Designing a minibinder against ThiS

The target is ThiS, a small bacterial sulfur carrier protein involved in thiamine biosynthesis.

Target sequence: MQIQVNGKTMDIAEGTTVKALLESLGIPQQGTAVELNREIVPRSQHEKTPLKEGDRVEIVRMVGGG

Starting binder, 87 residues: PSKELERKLRMLARALLKPGEYFKENFFIIAENIAKEAGEKEGRKEIKKIFKKYEPEINKSEEARKIKELFLKSGSFEEFFKELDKQ

Modelled complex:
Amino acid sequence: MQIQVNGKTMDIAEGTTVKALLESLGIPQQGTAVELNREIVPRSQHEKTPLKEGDRVEIVRMVGGG
Amino acid sequence: PSKELERKLRMLARALLKPGEYFKENFFIIAENIAKEAGEKEGRKEIKKIFKKYEPEINKSEEARKIKELFLKSGSFEEFFKELDKQ
């Protein structure tokens, strides 16, 4: 299925969660802000939030590291 | 503002309009990225525009209002981030 991440199209497996997406991109959950379809997904919800065809995800990482 | 900066500014605004779990952490991360991408002067200018544009909505939430007031009271991003981390 296809989603957009930071304005770029990606193909992902069905049932992929926000947490799994971050893992596939090598992005740690801590120090990362995620928005799904114009709504912030809190870190506690990353593993509980499945992605769907056509979803729009914005990912912003802490610059200072961690 | 660049496309990337504009996305971050919109993301910051949405966080302010609907504060939720981890609001301070998310605001910190997004604001830090705006500061690094835009620089001190332009970054603060753009964030202040957001506060002005959505002032009624922001003031309805104690969390969002307090972050706005802290940011405006601070003279720099560095000062703001230090004070926010104490919250």
């Amino acid at each position: 299925m296809q989603i957009q991440v930071n304005g770029k199209t990606m193909d992902i497996a069905e049932g992929t969660t926000v947490k799994a997406l971050l893992e596939s991109l090598g992005i740690p959950q801590q120090g990362t802000a995620v928005e799904l379809n114009r709504e912030i997904v809190p870190r506690s919800q990353h593993e509980k939030t499945p992605l769907k065809e056509g979803d729009r995800v914005e990912i912003v990482r802490m610059v200072g590291g961690g | 503002p660049s496309k990337e900066l504009e996305r971050k500014l919109r993301m910051l605004a949405r966080a302010l309009l609907k504060p939720g779990e981890y609001f301070k952490e998310n605001f910190f991360i997004i604001a830090e990225n705006i500061a690094k991408e835009a620089g001190e002067k332009e970054g603060r200018k753009e964030i202040k525009k957001i506060f002005k544009k959505y002032e009624p909505e922001i003031n309805k939430s104690e969390e969002a209002r307090k972050i706005k007031e802290l940011f405006l009271k601070s003279g720099s991003f560095e000062e703001f981030f230090k004070e926010l981390d104490k919250q």

The site spans the target's strand residues Thr32 to Glu35, Glu58, Val60 and Arg61, the stretch from Arg38 to Gln45, and the tail beginning at Met62. The binder meets it with helix 1, helix 2 and the loop between them. Each candidate makes changes to the incumbent, the best binder so far. All structures and outcomes here are model predictions, unverified by experiment.

Candidate 1. Problem: Is Ala15 to Leu, in helix 1, a predicted upgrade? Solution: Yes, an upgrade. Alanine only grazes the target's Ile40, whereas leucine packs against it, probably burying more hydrophobic surface. The binder's Tyr22 loses contact with the target's Pro42. Leu15 is carried forward.

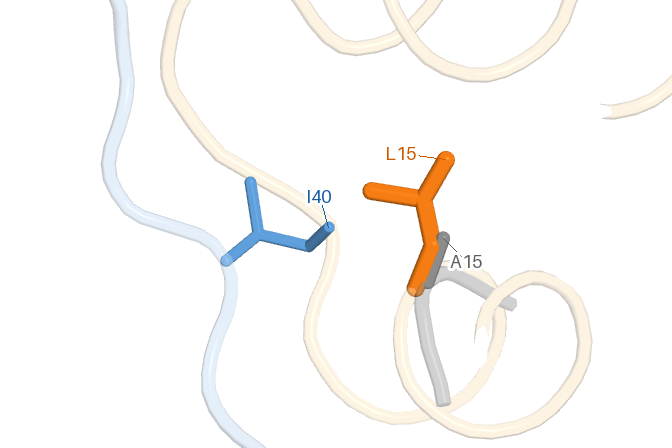
Ala15 to Leu beside the target's Ile40, with the old side chain gray, the new one orange and target residues blue. Each close-up shows one of several predicted models, with close polar atoms joined by dashes; a bond that most other predictions lack is treated as absent in the text.

Candidate 2. Problem: Is any binding benefit expected from Arg14 to Tyr, in helix 1? Solution: None, it is a large predicted liability. Arginine forms a salt bridge with the target's Glu35 and packs against the target's Arg38 despite their like charges. Tyrosine cannot supply that bridge, and the model finds no reliable binding arrangement.

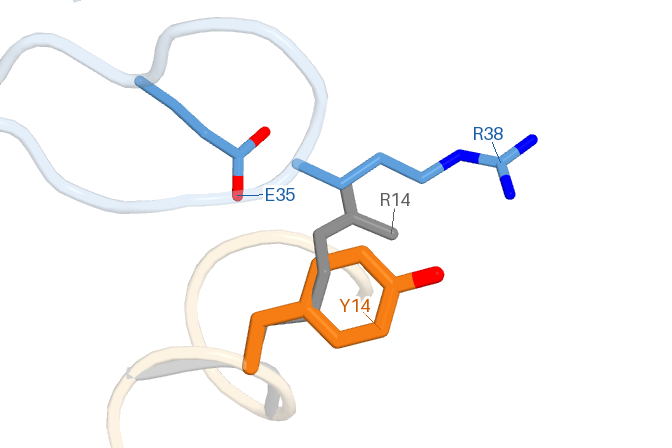
Arg14 to Tyr, overlaid on the incumbent's pose, near the target's Glu35 and Arg38.

Candidate 3. Problem: What is the verdict on Glu32 to Asp with Asn33 to Gln, both in helix 2? Solution: Favourable, as predicted binding improves. Glu32 packs on the target's Val63 and hydrogen-bonds to the Val63 and Gly64 backbone, while the shorter aspartate merely brushes the target's Met62. Gln33 keeps asparagine's contact with the target's Val60 and replaces its hydrogen bond to the Arg61 backbone with packing on that residue. The binder's Lys36 switches from packing on Val63 to bonding with its backbone. These exchanges do not clearly explain the gain or credit either change. Both are kept.

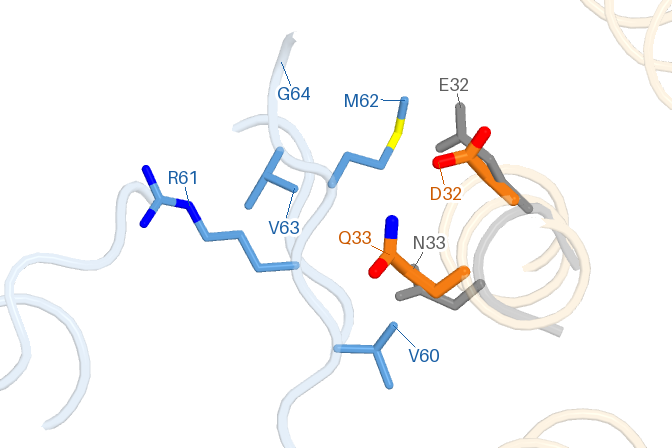
Glu32 to Asp and Asn33 to Gln beside the target's Val60 through Gly64.

Candidate 4. Problem: Does Asp32 to Asn, in helix 2, hurt binding? Solution: No, predicted binding is essentially unchanged. Both side chains only skim the target's Met62, suggesting that the negative charge matters little here. Asp32 stays.

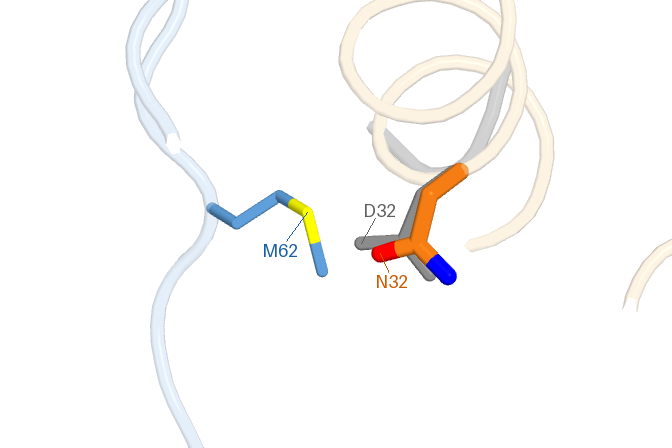
Asp32 to Asn beside the target's Met62.

Candidate 5. Problem: Does Arg14 to Trp, in helix 1, compromise binding relative to the incumbent? Solution: Yes, severely, the model predicts. Tryptophan offers a broad ring but no charge to pair with the target's Glu35. The binder can no longer be placed with confidence.

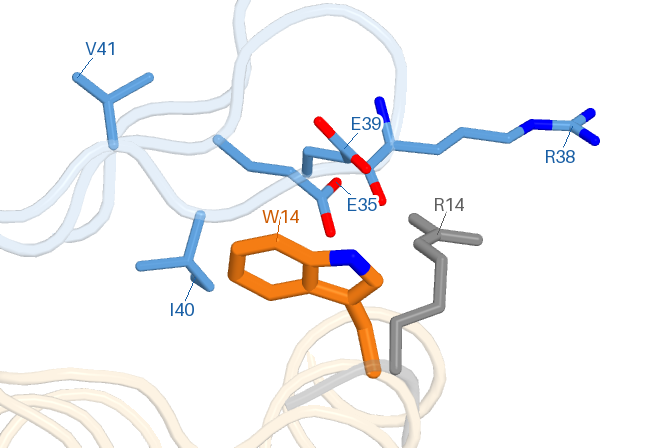
Arg14 to Trp, overlaid on the incumbent's pose, near the target's Glu35 and Arg38 through Val41.

Candidate 6. Problem: Before ordering Arg14 to Gly in helix 1 with Lys18 to Leu in the loop, should we expect better or worse binding? Solution: Far worse, by prediction. The changes remove salt bridges to the target's Glu35 and Glu39 respectively, and glycine may also loosen the helix. No dependable pose emerges, and the two effects cannot be separated.

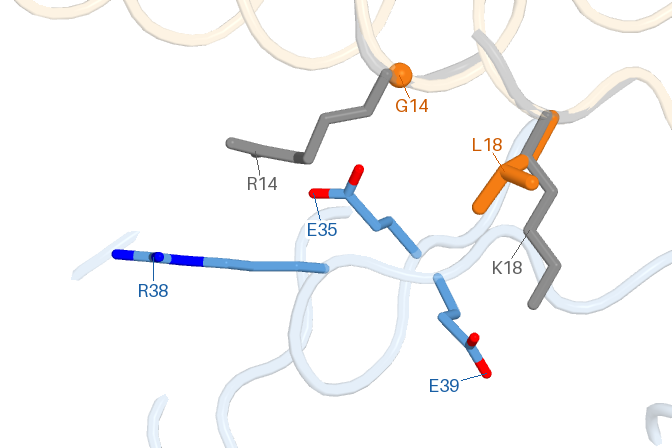
Arg14 to Gly and Lys18 to Leu, overlaid on the incumbent's pose, near the target's Glu35, Arg38 and Glu39.

Candidate 7. Problem: Is Arg7 to Tyr with Arg14 to Lys, both in helix 1, an upgrade? Solution: No, a large predicted downgrade, with an uncertain pose. Tyrosine cannot maintain Arg7's salt bridge to the target's Glu58. Lysine retains a positive charge but has less reach than arginine toward the target's Glu35. Either change could be responsible.

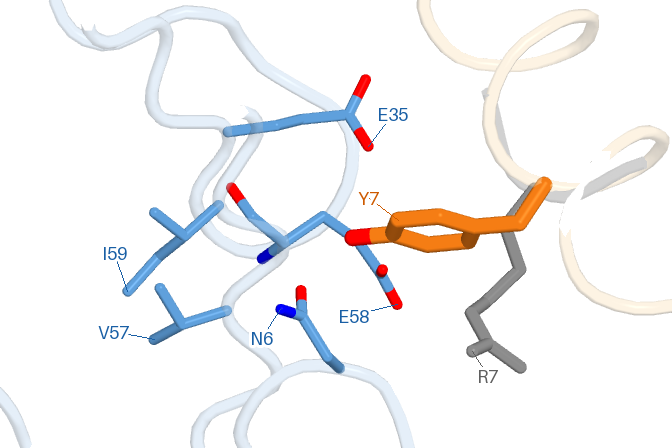
Arg7 to Tyr, overlaid on the incumbent's pose, near the target's Asn6, Glu35 and Glu58.

Candidate 8. Problem: Does Arg14 to Gln, in helix 1, bring any binding benefit? Solution: None, and the computed cost is large. Glutamine still packs on the target's Arg38 and removes the like-charge pairing, but loses the bridge to the target's Glu35. Together with the aromatic replacements, this suggests that the bridge is arginine's main contribution.

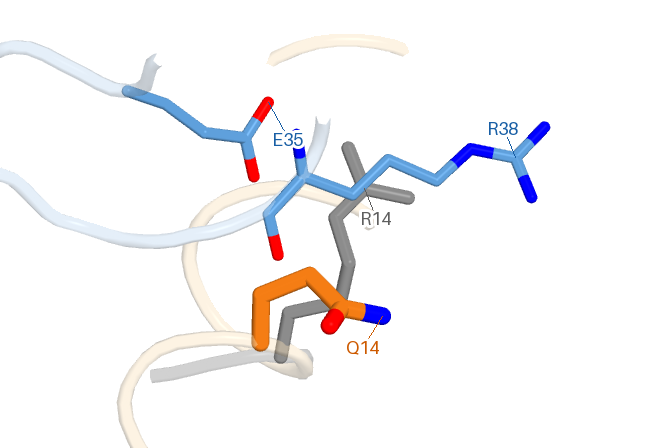
Arg14 to Gln beside the target's Glu35 and Arg38.

Candidate 9. Problem: What is the verdict on Glu25 to Lys with Lys36 to Tyr, both in helix 2? Solution: Unfavourable, with much weaker predicted binding. Glu25 packs on the target's Arg43 and forms a salt bridge with it, so lysine could introduce repulsion. The other change removes the lysine that hydrogen-bonds to the target's Val63 backbone. The model settles on no trustworthy arrangement, and neither change is isolated.

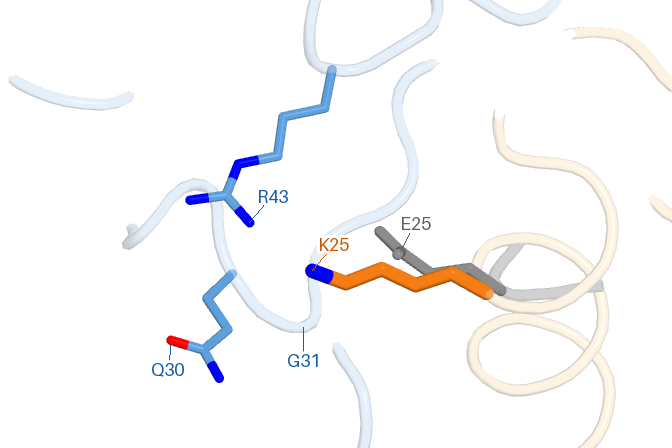
Glu25 to Lys near the target's Gln30, Gly31 and Arg43.

Candidate 10. Problem: Does Tyr22 to Met in the loop, with Phe28 to Glu in helix 2, hurt binding? Solution: Yes, it greatly hurts predicted binding. Tyrosine touches the target's Pro42 and Arg43, while methionine keeps only Arg43. Phe28 packs on the target's Met62, but glutamate makes no lasting contact. Losing that hydrophobic pairing is a plausible cause, though it is not tested alone.

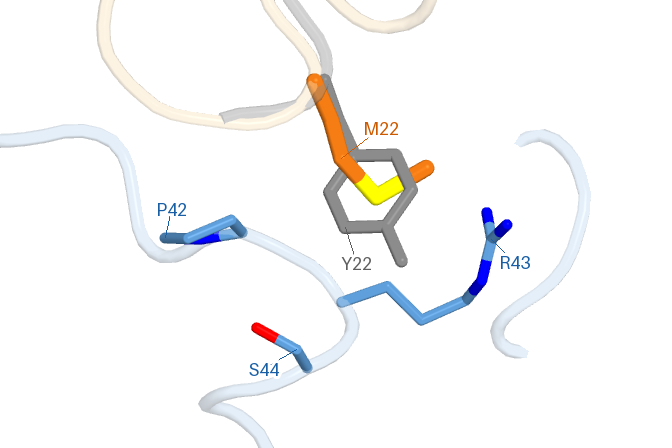
Tyr22 to Met beside the target's Pro42, Arg43 and Ser44.

Candidate 11. Problem: Does Arg14 to Tyr, now alongside Asp32 and Gln33, compromise binding relative to the incumbent? Solution: Yes, the predicted loss is again large. The binder has no reliable pose, so the helix 2 changes apparently cannot make up for the missing bridge to the target's Glu35.

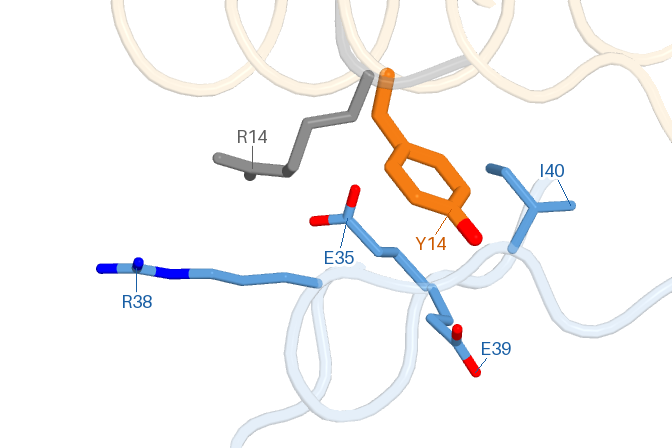
Arg14 to Tyr, overlaid on the incumbent's pose, near the target's Glu35, Arg38, Glu39 and Ile40.

Candidate 12. Problem: If we order Tyr22 to Gly in the loop with Asp32 to Phe in helix 2, should we expect better or worse binding? Solution: Better, as modelled binding improves. Glycine gives up tyrosine's contacts with the target's Pro42 and Arg43, while phenylalanine turns a glancing touch on the target's Met62 into packing. The binder's Asn26 takes over from its Met11 against the target's Ile40, and its Gln33 gains a hydrogen bond to the target's Val63 backbone. An aromatic ring suits methionine, but the gain belongs to the pair. Both changes are carried forward.

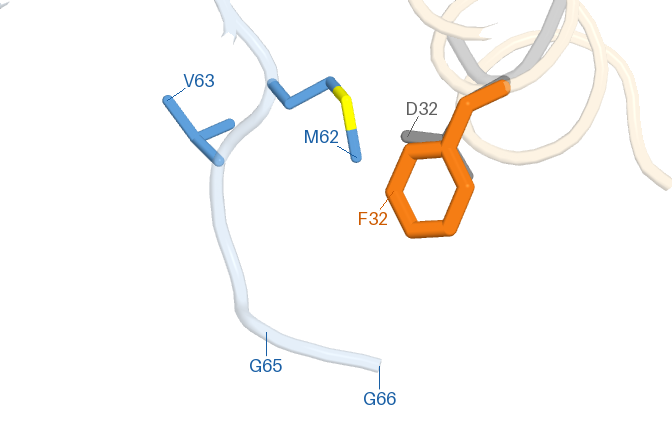
Asp32 to Phe beside the target's Met62, Val63, Gly65 and Gly66.

Candidate 13. Problem: Is Met11 to Phe in helix 1, with Glu25 to Tyr in helix 2, an upgrade? Solution: No, a steep predicted downgrade that leaves the pose unresolved. Flexible Met11 lies against the target's Ala33, Val34, Glu35 and Val60, where a rigid ring may fit poorly. Tyrosine also forfeits the salt bridge to the target's Arg43, so the cause remains ambiguous.

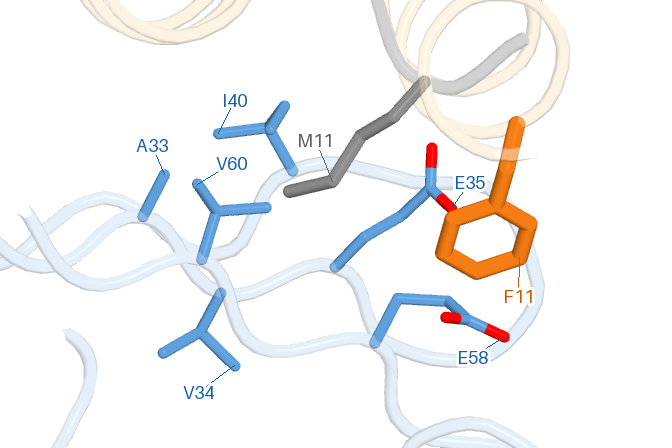
Met11 to Phe, overlaid on the incumbent's pose, near the target's Ala33, Val34, Glu35 and Val60.

Candidate 14. Problem: Is there any binding benefit from Ile29 to Leu with Phe32 to Tyr, both in helix 2? Solution: None, the pair is a major predicted liability. Leucine keeps isoleucine's contacts with the target's Gly31, Thr32, Ala33 and Met62 but loses Val60. Tyrosine still packs on Met62. The binder's Gln33 loses its hold on the target's Met62 and Val63, and its Asn26 leaves the target's Ile40. Either change might seat the helix less snugly.

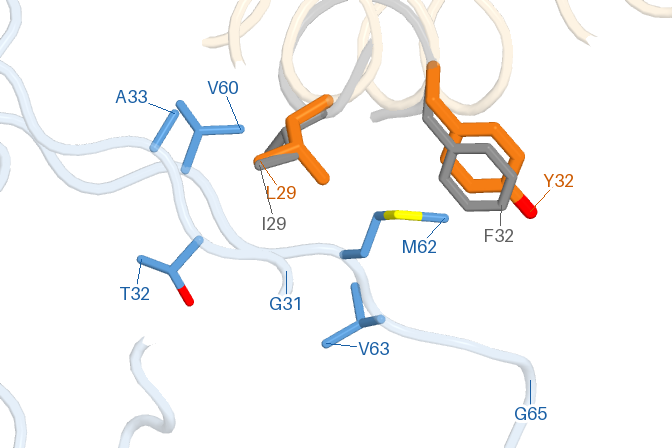
Ile29 to Leu and Phe32 to Tyr near the target's Gly31, Thr32, Ala33, Val60 and Met62.

Candidate 15. Problem: What is the verdict on Met11 to Leu, in helix 1? Solution: Unfavourable, with weaker computed binding. Leucine retains contact with the target's Glu35 but loses Ala33, Val34 and Val60, and the binder's Asn26 parts from the target's Ile40. Both side chains are hydrophobic, so methionine's longer, unbranched shape probably matters.

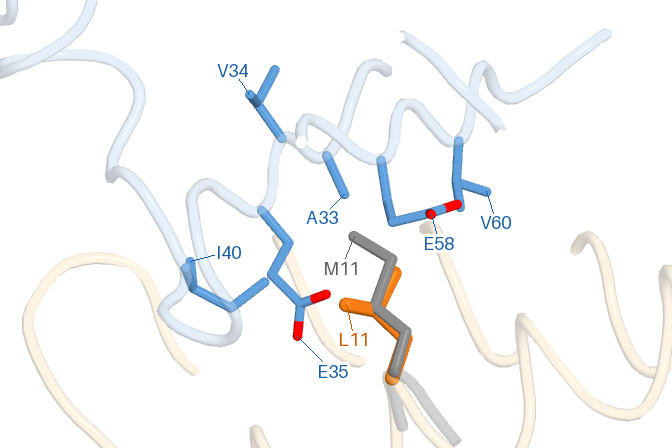
Met11 to Leu beside the target's Ala33, Val34, Glu35 and Val60.

Candidate 16. Problem: Does Lys18 to Glu, in the loop, hurt binding? Solution: Yes, it hurts predicted binding. Lysine packs on the target's Glu39 and forms a salt bridge with it. Glutamate holds no stable contact, plausibly because the like charges repel. The contact between the binder's Asn26 and the target's Ile40 also disappears.

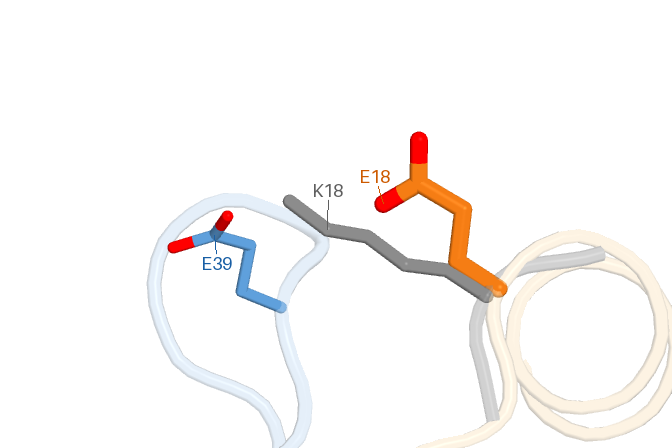
Lys18 to Glu beside the target's Glu39.

The best design overall is candidate 12, combining Ala15 to Leu, Tyr22 to Gly, Glu32 to Phe and Asn33 to Gln. Its interface is confidently modelled, and it is predicted to bind far better than the starting design.

Final sequence: PSKELERKLRMLARLLLKPGEGFKENFFIIAFQIAKEAGEKEGRKEIKKIFKKYEPEINKSEEARKIKELFLKSGSFEEFFKELDKQ

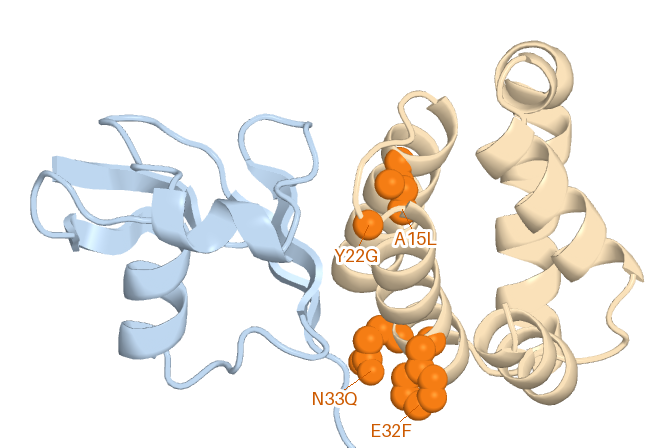
The final complex, with the target pale blue, the binder pale orange and side chains that differ from the start as orange spheres.

The predictions favor a binder with close hydrophobic packing flanked by complementary charges. The best-supported requirement is Arg14 facing the target's Glu35, followed by a positive residue at binder position 18 facing the target's Glu39. Arg7 and Glu25, paired with the target's Glu58 and Arg43, also look worth keeping, although neither is changed alone.

For packing, the predictions favor a long, flexible Met11 across the target's strand surface and Leu15 against its Ile40. With evidence only from paired changes, they also favor Ile29 against the target's Ala33 and Val60, Phe28 and Phe32 against its Met62, and Gln33 reaching its tail backbone, while binder position 22 can do without a side chain. They argue against an uncharged residue at binder position 14, an acid at 18, and assuming that similar hydrophobic side chains are interchangeable.